# A nanobody against the strand edge and helices of YgiN

An exposed β-strand beside nonpolar side chains poses a double chemical problem: its backbone needs well-aligned hydrogen-bond partners, while the greasy surface next to it needs a complementary shape. A nanobody faced such a site on the quinol monooxygenase YgiN from the Terrabacteria group. All structures and binding outcomes described here were predicted by a model rather than measured.

Target sequence: MSRYGMNVKFTAQPGQREALADILLEAAELARPDRDCELYIVHVSDTEPDTIWVNEVWSSKDAHDAALALEETRASIQRAMPLIAGVEAISLLPLGGKGL

Starting nanobody: QVQLVESGGGLVQAGGSLRLSCAASGRIDINYAMGWFRQAQGKEREFVATIILIFGITYYTNSVKGRFTISRDDATNTVYLQMNSLKPEDTAIYYCAARPGIIVEELKKVDGYQYWGQGTQVTVSS

Folding the sequences together gives this model.
């Protein structure tokens, strides 16, 4: 099974980036015991005041999809959605690297 | 280019059910939202439901919550609208729509969607 990567760009509603980041960091903590989640990093952009980037690496796409289906994950996303103005994502095939 | 084809419309008695299907051809990726709109005779096209593909998160207009369910089959690029407990007020032409990119304020707006099906008639009799 190949690893599955995602880079997700969130655009927060004006003034809501900190609140959105807090929810995403909570989601990262929910994922911590999941050994299939190999990387989950929440970044704020230093140039775009409403932008958050999340970098994810999972042991497989199936593992990623299973995590999204968890009730706690879906509840966190539902709480986040009013704070989100936009989302863009890129699916990737990680080859490896430091930190993995 | 995305092309959308609806099916599953028809005549049903009040209290009945229908399932609409929207088959998409072309490239649909995780950055798309797909949804359903409807237009009753003499009225403007209105939002019914949408699904955000990356998260599987769904939105519904208030009048259909608890009765309609939007869902997606990734393997076949098909979006469904399961309509239960139908009322005469649900009578309309139902349109499937798709948009690249998730801009939340655009998800409930007709002008927020770039690709449209031809529509399928749903008629609910008393």

Numbering is sequential along each chain and follows no antibody scheme. In the starting model, the binder's CDR3 residues I102 and V104 paired backbone to backbone with target V87 and A85. In CDR1, I30 and N31 met target A89, while CDR2 reached from the target's sheet to its helical residues R74, I77, Q78 and M81. Each trial was compared with the parent sequence, the best design up to that point.

## CDR2 and CDR3 around target M81 and V87

Trial 1, I57V+E106L, was expected to enhance affinity, and both mutations entered the parent sequence. Binder I57 had rested on target I77 and Q78, whereas the shorter valine met M81, against which binder Y59 no longer packed. Binder N31 also lost its packing on target E88, and position 106 had no lasting contact before or after. Valine may have fitted the helix better, but the two mutations were not tested separately.

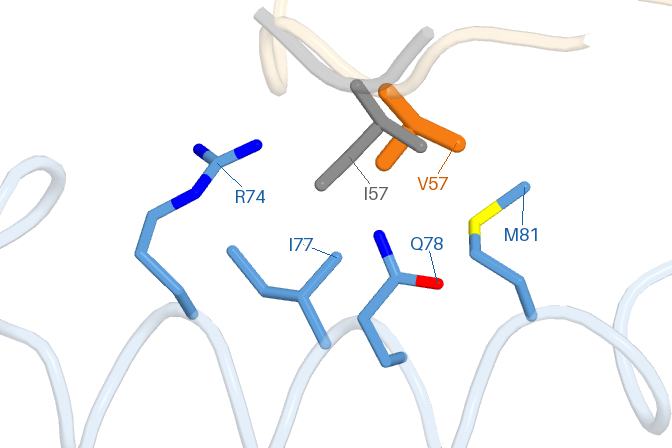
I57V is shown with the old side chain in gray, the new one in orange, and target R74, I77, Q78 and M81 in blue. In every panel, a dashed line is a polar contact in that particular model; the text goes by what most predictions agree on, which may be fewer bonds.

In trial 2, I102L was strongly disfavored by the calculation. Leucine kept the backbone pairing and packing with target V87, yet the backbones of binder F55 and G56 lost their hydrogen bonds to target R74, and binder V104 came away from target I84. Isoleucine branches nearer the backbone and tends to suit strands, so its shape may have helped position the neighboring loops.

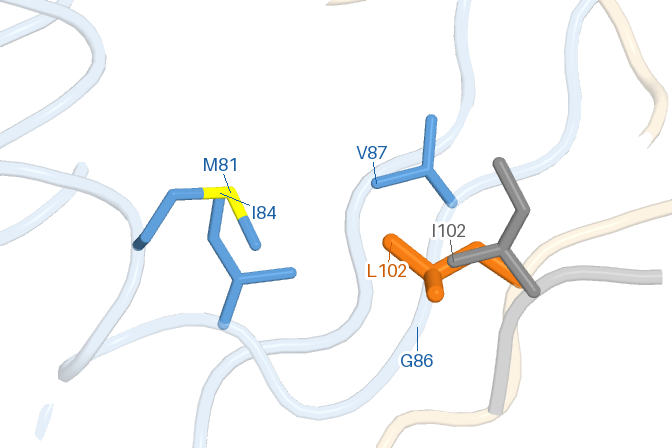
I102L is shown beside target M81, I84, G86 and V87.

Trial 3 introduced F55E+V57T, which was predicted to be very harmful. Binder F55 had nestled among target F10, M81 and V87, with V57 also touching M81, but the variant could not be placed reliably. Burying a carboxylate among nonpolar groups is costly and was a plausible cause, although the more polar threonine may have contributed.

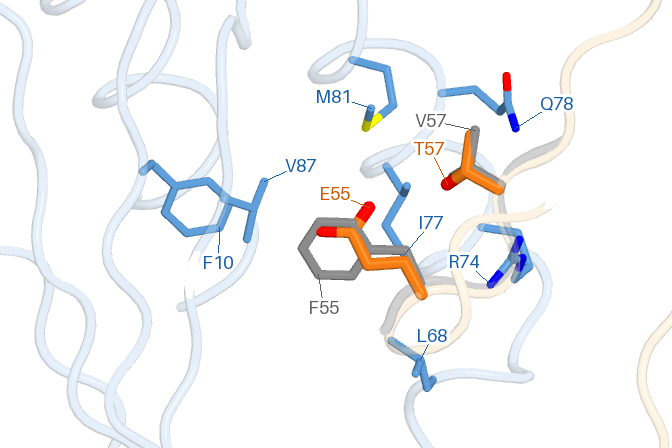
F55E+V57T is laid onto the parent's pose near target F10, R74, M81 and V87.

I52T+F55L, in trial 4, was computed to be highly unfavorable. Binder I52 had only grazed target M81, while F55 had filled the nonpolar patch, and again no dependable binding geometry emerged. Leucine is hydrophobic but may have been a poor substitute for the broad ring, or threonine may have unsettled the loop.

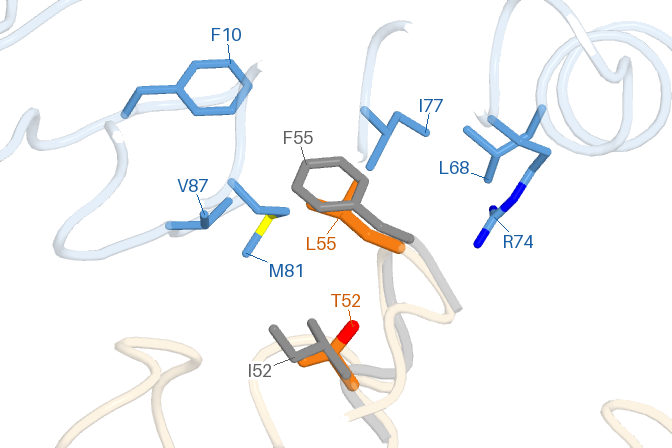
I52T+F55L is overlaid on the parent's pose beside target F10, I77, M81 and V87.

## The strand edge and target R74

Trial 5 combined N31Y+F55Y and was expected to reduce affinity sharply. Binder N31 had hydrogen-bonded to the backbone of target A89, and tyrosine traded that bond for packing against M6, V8, V87 and A89. Binder Y55 lay against target I77 and M81, without the former contacts to F10 and V87. Binder I54 gained target L68, but the bonds from positions 55 and 56 to target R74 disappeared. Extra nonpolar contact apparently did not repay these losses.

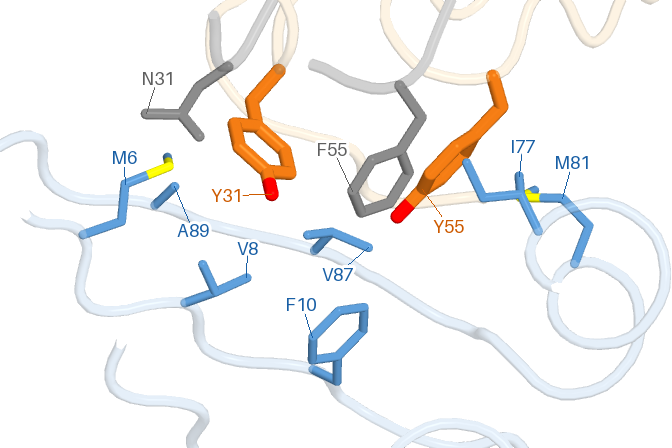
N31Y+F55Y is shown with target M6, V8, F10, I77, M81, V87 and A89.

The calculation strongly disfavored N31L+V104F in trial 6. Binder N31 had bonded to target A89 and V104 had lain against target I84 and A85, whereas the variant's placement was uncertain. Leucine cannot make a side-chain hydrogen bond, and phenylalanine may have been too bulky for the valine site. Either could have mattered.

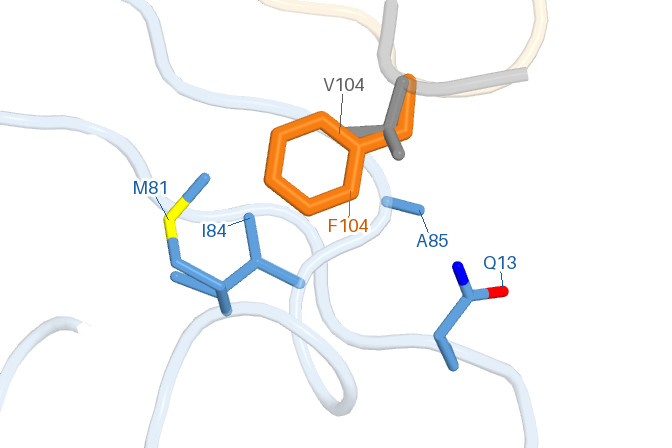
V104F is shown near target Q13, M81, I84 and A85.

In trial 7, Y59M+V104G was predicted to do substantial harm. Glycine preserved the backbone bond to target A85 but gave up valine's packing on I84 and A85, and methionine lost tyrosine's faint touch on target M81. The CDR2 bonds to target R74 also vanished. This suggested that strand pairing needed side-chain support, though the effect of V104G was not isolated.

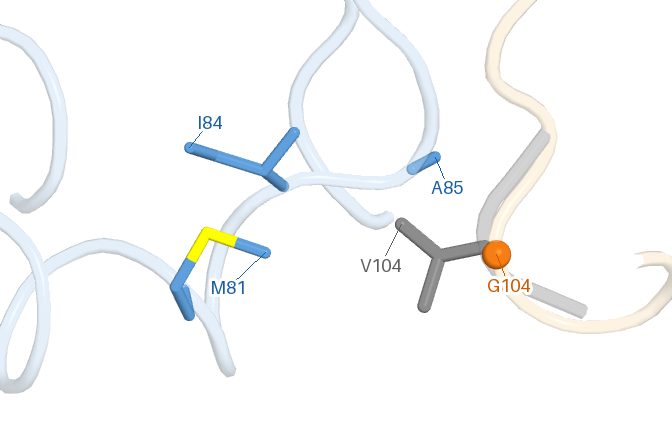
V104G is shown beside target M81, I84 and A85.

Trial 8, G56K, was predicted to be harmless but no improvement, so it was not kept. Lysine made the same backbone hydrogen bond to target R74 as glycine, and binder N31 regained packing on target E88. A contact made through the main chain can tolerate a very different side chain, which probably applied here.

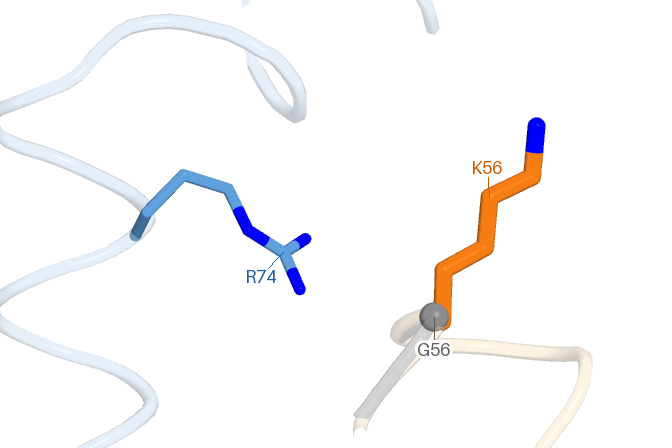
G56K is shown with target R74.

For trial 9, N31R+F55L was computed to be very unfavorable. The mutations removed both the amide that had bonded to target A89 and the ring that had met target F10, M81 and V87. The model found no trustworthy arrangement for the complex, so new contacts could not be assessed.

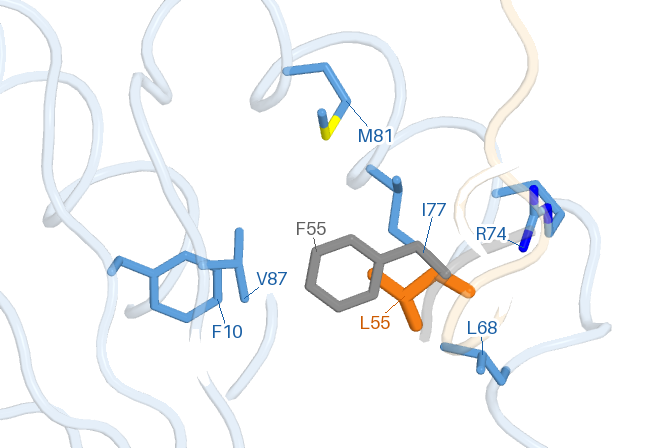
F55L is laid onto the parent's pose among target F10, L68, M81 and V87.

## CDR3 at the rim of the interface

Trial 10, Q114D, was favored by the calculation and joined the parent sequence. Neither residue at this binder position made steady contact with the target. Elsewhere, binder I30 gained packing on target M6, binder I54 reached target V8, and binder N31 formed a hydrogen bond to target E88, while F55 lost its bond to target R74. An indirect effect on loop shape or charge was possible, but the contacts gave no direct explanation.

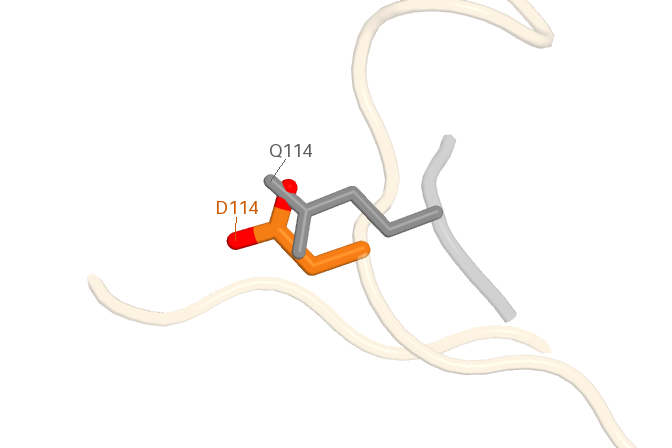
Q114D is shown with no target residue close enough to draw.

In trial 11, E105D left predicted affinity about the same and was not adopted. Neither acidic side chain engaged the target consistently, although the backbone bond from binder F55 to target R74 returned. Regaining a hydrogen bond did not by itself signal a better design.

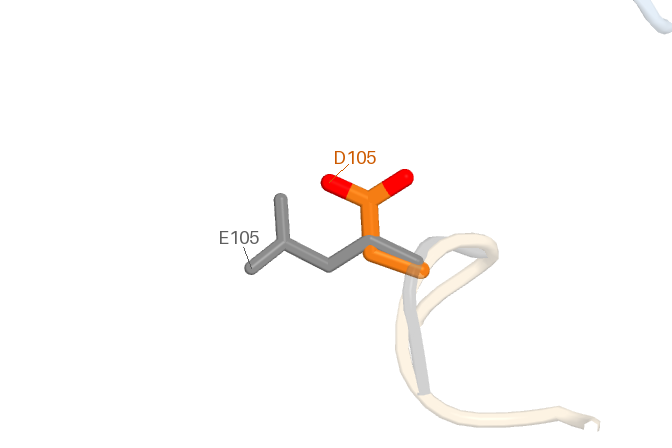
E105D is shown without target residues, as none lay near enough.

Trial 12 paired L53I+E105D, which was predicted to be helpful, and both were carried forward. Neither position held a stable target contact before or after. However, binder I30 gained packing against target A89, I90 and S91, and binder framework residue D74 no longer sat close to the like-charged target D65. Since E105D alone had been neutral, the benefit probably came from L53I or from the combination, perhaps through a small shift in the loops.

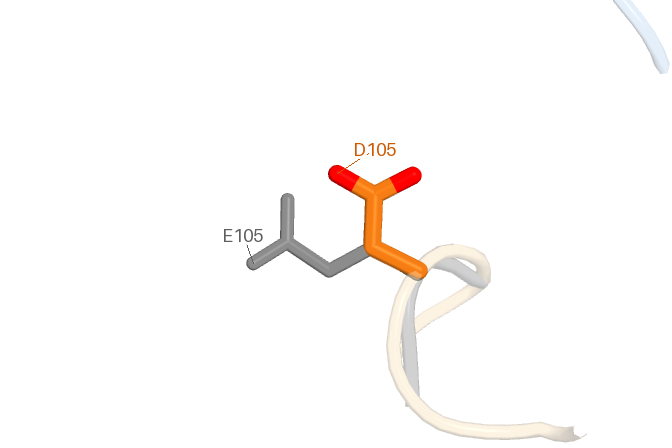
E105D is shown in this variant, with no target residue in drawing range.

G101E, in trial 13, was expected to reduce affinity. Binder G101 had brushed target V87 and E88, whereas glutamate found no steady partner. Binder I30 lost target I90 and S91, and N31 lost its bond to target E88. Repulsion from E88 or the loss of glycine's backbone freedom could have displaced the loops.

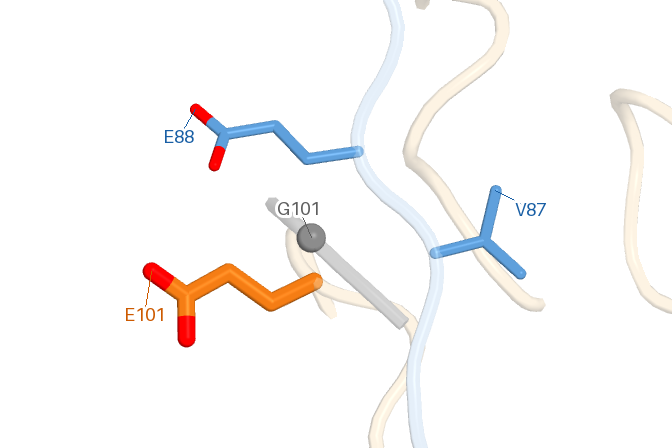
G101E is shown beside target V87 and E88.

## The loops around the target's sheet

Trial 14, I30V+G56D, was computed to be roughly neutral, leaving the parent sequence unchanged. Binder I30 had pressed against target A89, I90 and S91, while the smaller valine only skimmed Y4, M6, A89 and S91. Aspartate kept the backbone bond to target R74, and binder D74 again approached target D65. Either close packing at position 30 was dispensable, or aspartate near the positive R74 offset its loss.

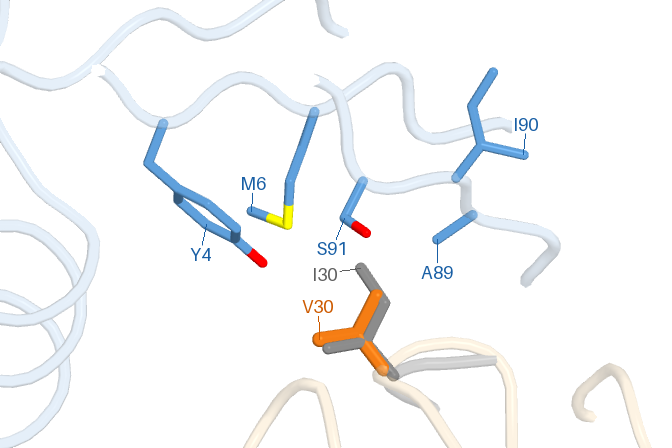
I30V is shown among target Y4, M6, A89, I90 and S91.

In trial 15, N31R+F55N was expected to reduce affinity greatly. Binder N31 had bonded to both E88 and the A89 backbone of the target, and F55 had occupied the nonpolar patch. The variant had no convincing docked position. Arginine might seem a natural partner for E88, but it may have been too long, and asparagine was chemically ill suited to replace a phenyl ring.

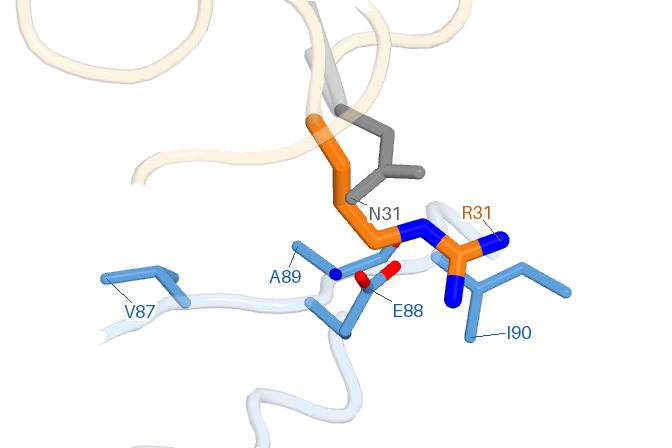
N31R is overlaid on the parent's pose beside target V87, E88, A89 and I90.

The calculation disfavored P100R+V110P in trial 16. These CDR3 positions had no persistent target contacts in either design, yet binder I30 lost target I90 and S91, and N31 lost its bond to target E88. Because proline restricts the backbone, removing one and adding another may have reshaped the loop.

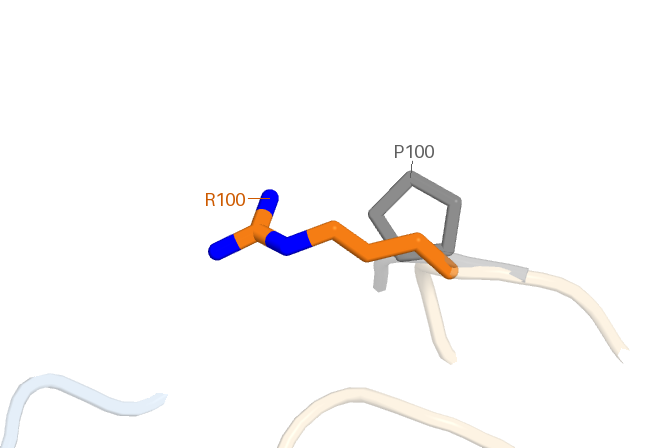
P100R is shown with no target residue near enough to include.

Trial 17, G56S+I102L, was predicted to be severely harmful. Serine retained the backbone bond to target R74, and leucine retained the pairing and packing with target V87, but CDR1 lost its contacts with target I90, S91 and E88. I102L was the likelier cause, since it had been strongly disfavored alone and position 56 had tolerated other side chains.

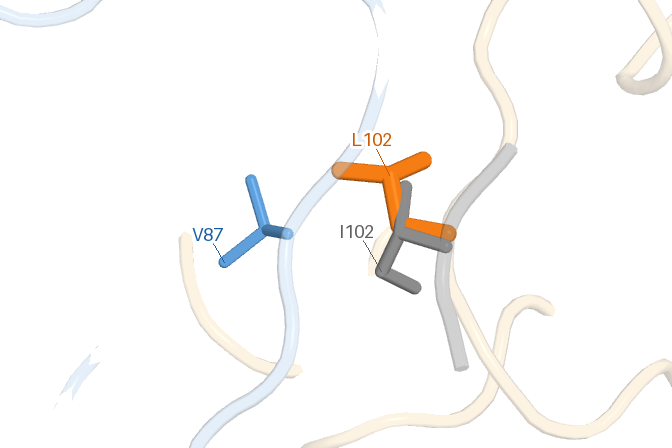
I102L is shown against target V87.

In trial 18, I54F+Y59H was computed to be markedly unfavorable. Phenylalanine extended position 54's contacts from target M6 and V8 to V87 and A89, while histidine lost tyrosine's slight contact with target M81. Binder I30 left target I90 and S91, and N31 packed against target E88 instead of hydrogen-bonding to it. The larger ring may have crowded CDR1, although a cost from Y59H could not be excluded.

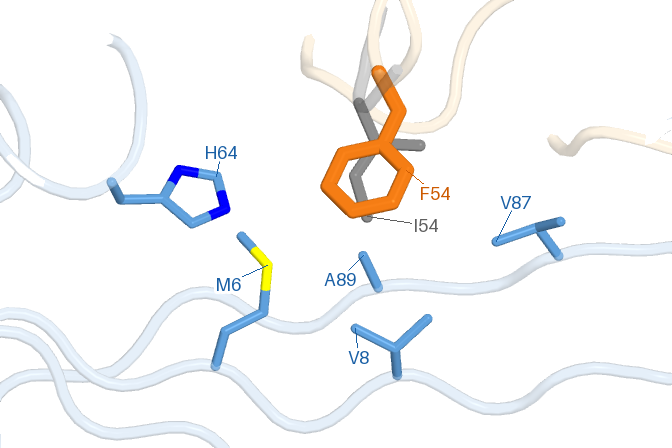
I54F is shown among target M6, V8, H64, V87 and A89.

## The interface as a whole

The best design came from trial 12 and carried L53I+I57V+E105D+E106L+Q114D. The calculation favored it by a wide margin over the starting nanobody and modelled its interface with confidence.

Final nanobody: QVQLVESGGGLVQAGGSLRLSCAASGRIDINYAMGWFRQAQGKEREFVATIIIIFGVTYYTNSVKGRFTISRDDATNTVYLQMNSLKPEDTAIYYCAARPGIIVDLLKKVDGYDYWGQGTQVTVSS

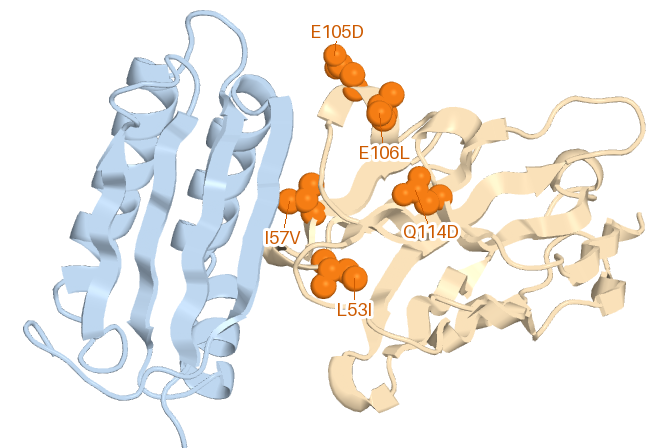
The whole final complex is shown with the target in pale blue, the binder in pale orange, and side chains that differ from the start as orange spheres.

Along the target's strand, the predictions favored backbone pairing with V87 and A85, supported by the binder's β-branched I102 and V104. They also favored a compact polar side chain at binder position 31, where asparagine bonded to target E88 and the A89 backbone. On the nonpolar surface, they favored phenylalanine at binder position 55 against target F10, M81 and V87, with modest aliphatic residues nearby: I54 on target M6 and V8, V57 on target M81, and I30 on target A89 to S91. Binder position 56 met target R74 through its backbone and accepted varied side chains, while framework D74 formed a salt bridge with target K61.

The changes to avoid, by these predictions, were leucine at binder position 102, glutamate at 101 and the paired proline changes in CDR3. Every variant that replaced N31, I54, F55 or V104 was also strongly disfavored, though each carried a second mutation. Of the retained mutations, only I57V steadily touched the target. The calculations thus favored preserving the hydrogen-bonding and nonpolar core while adjusting the loop residues around it.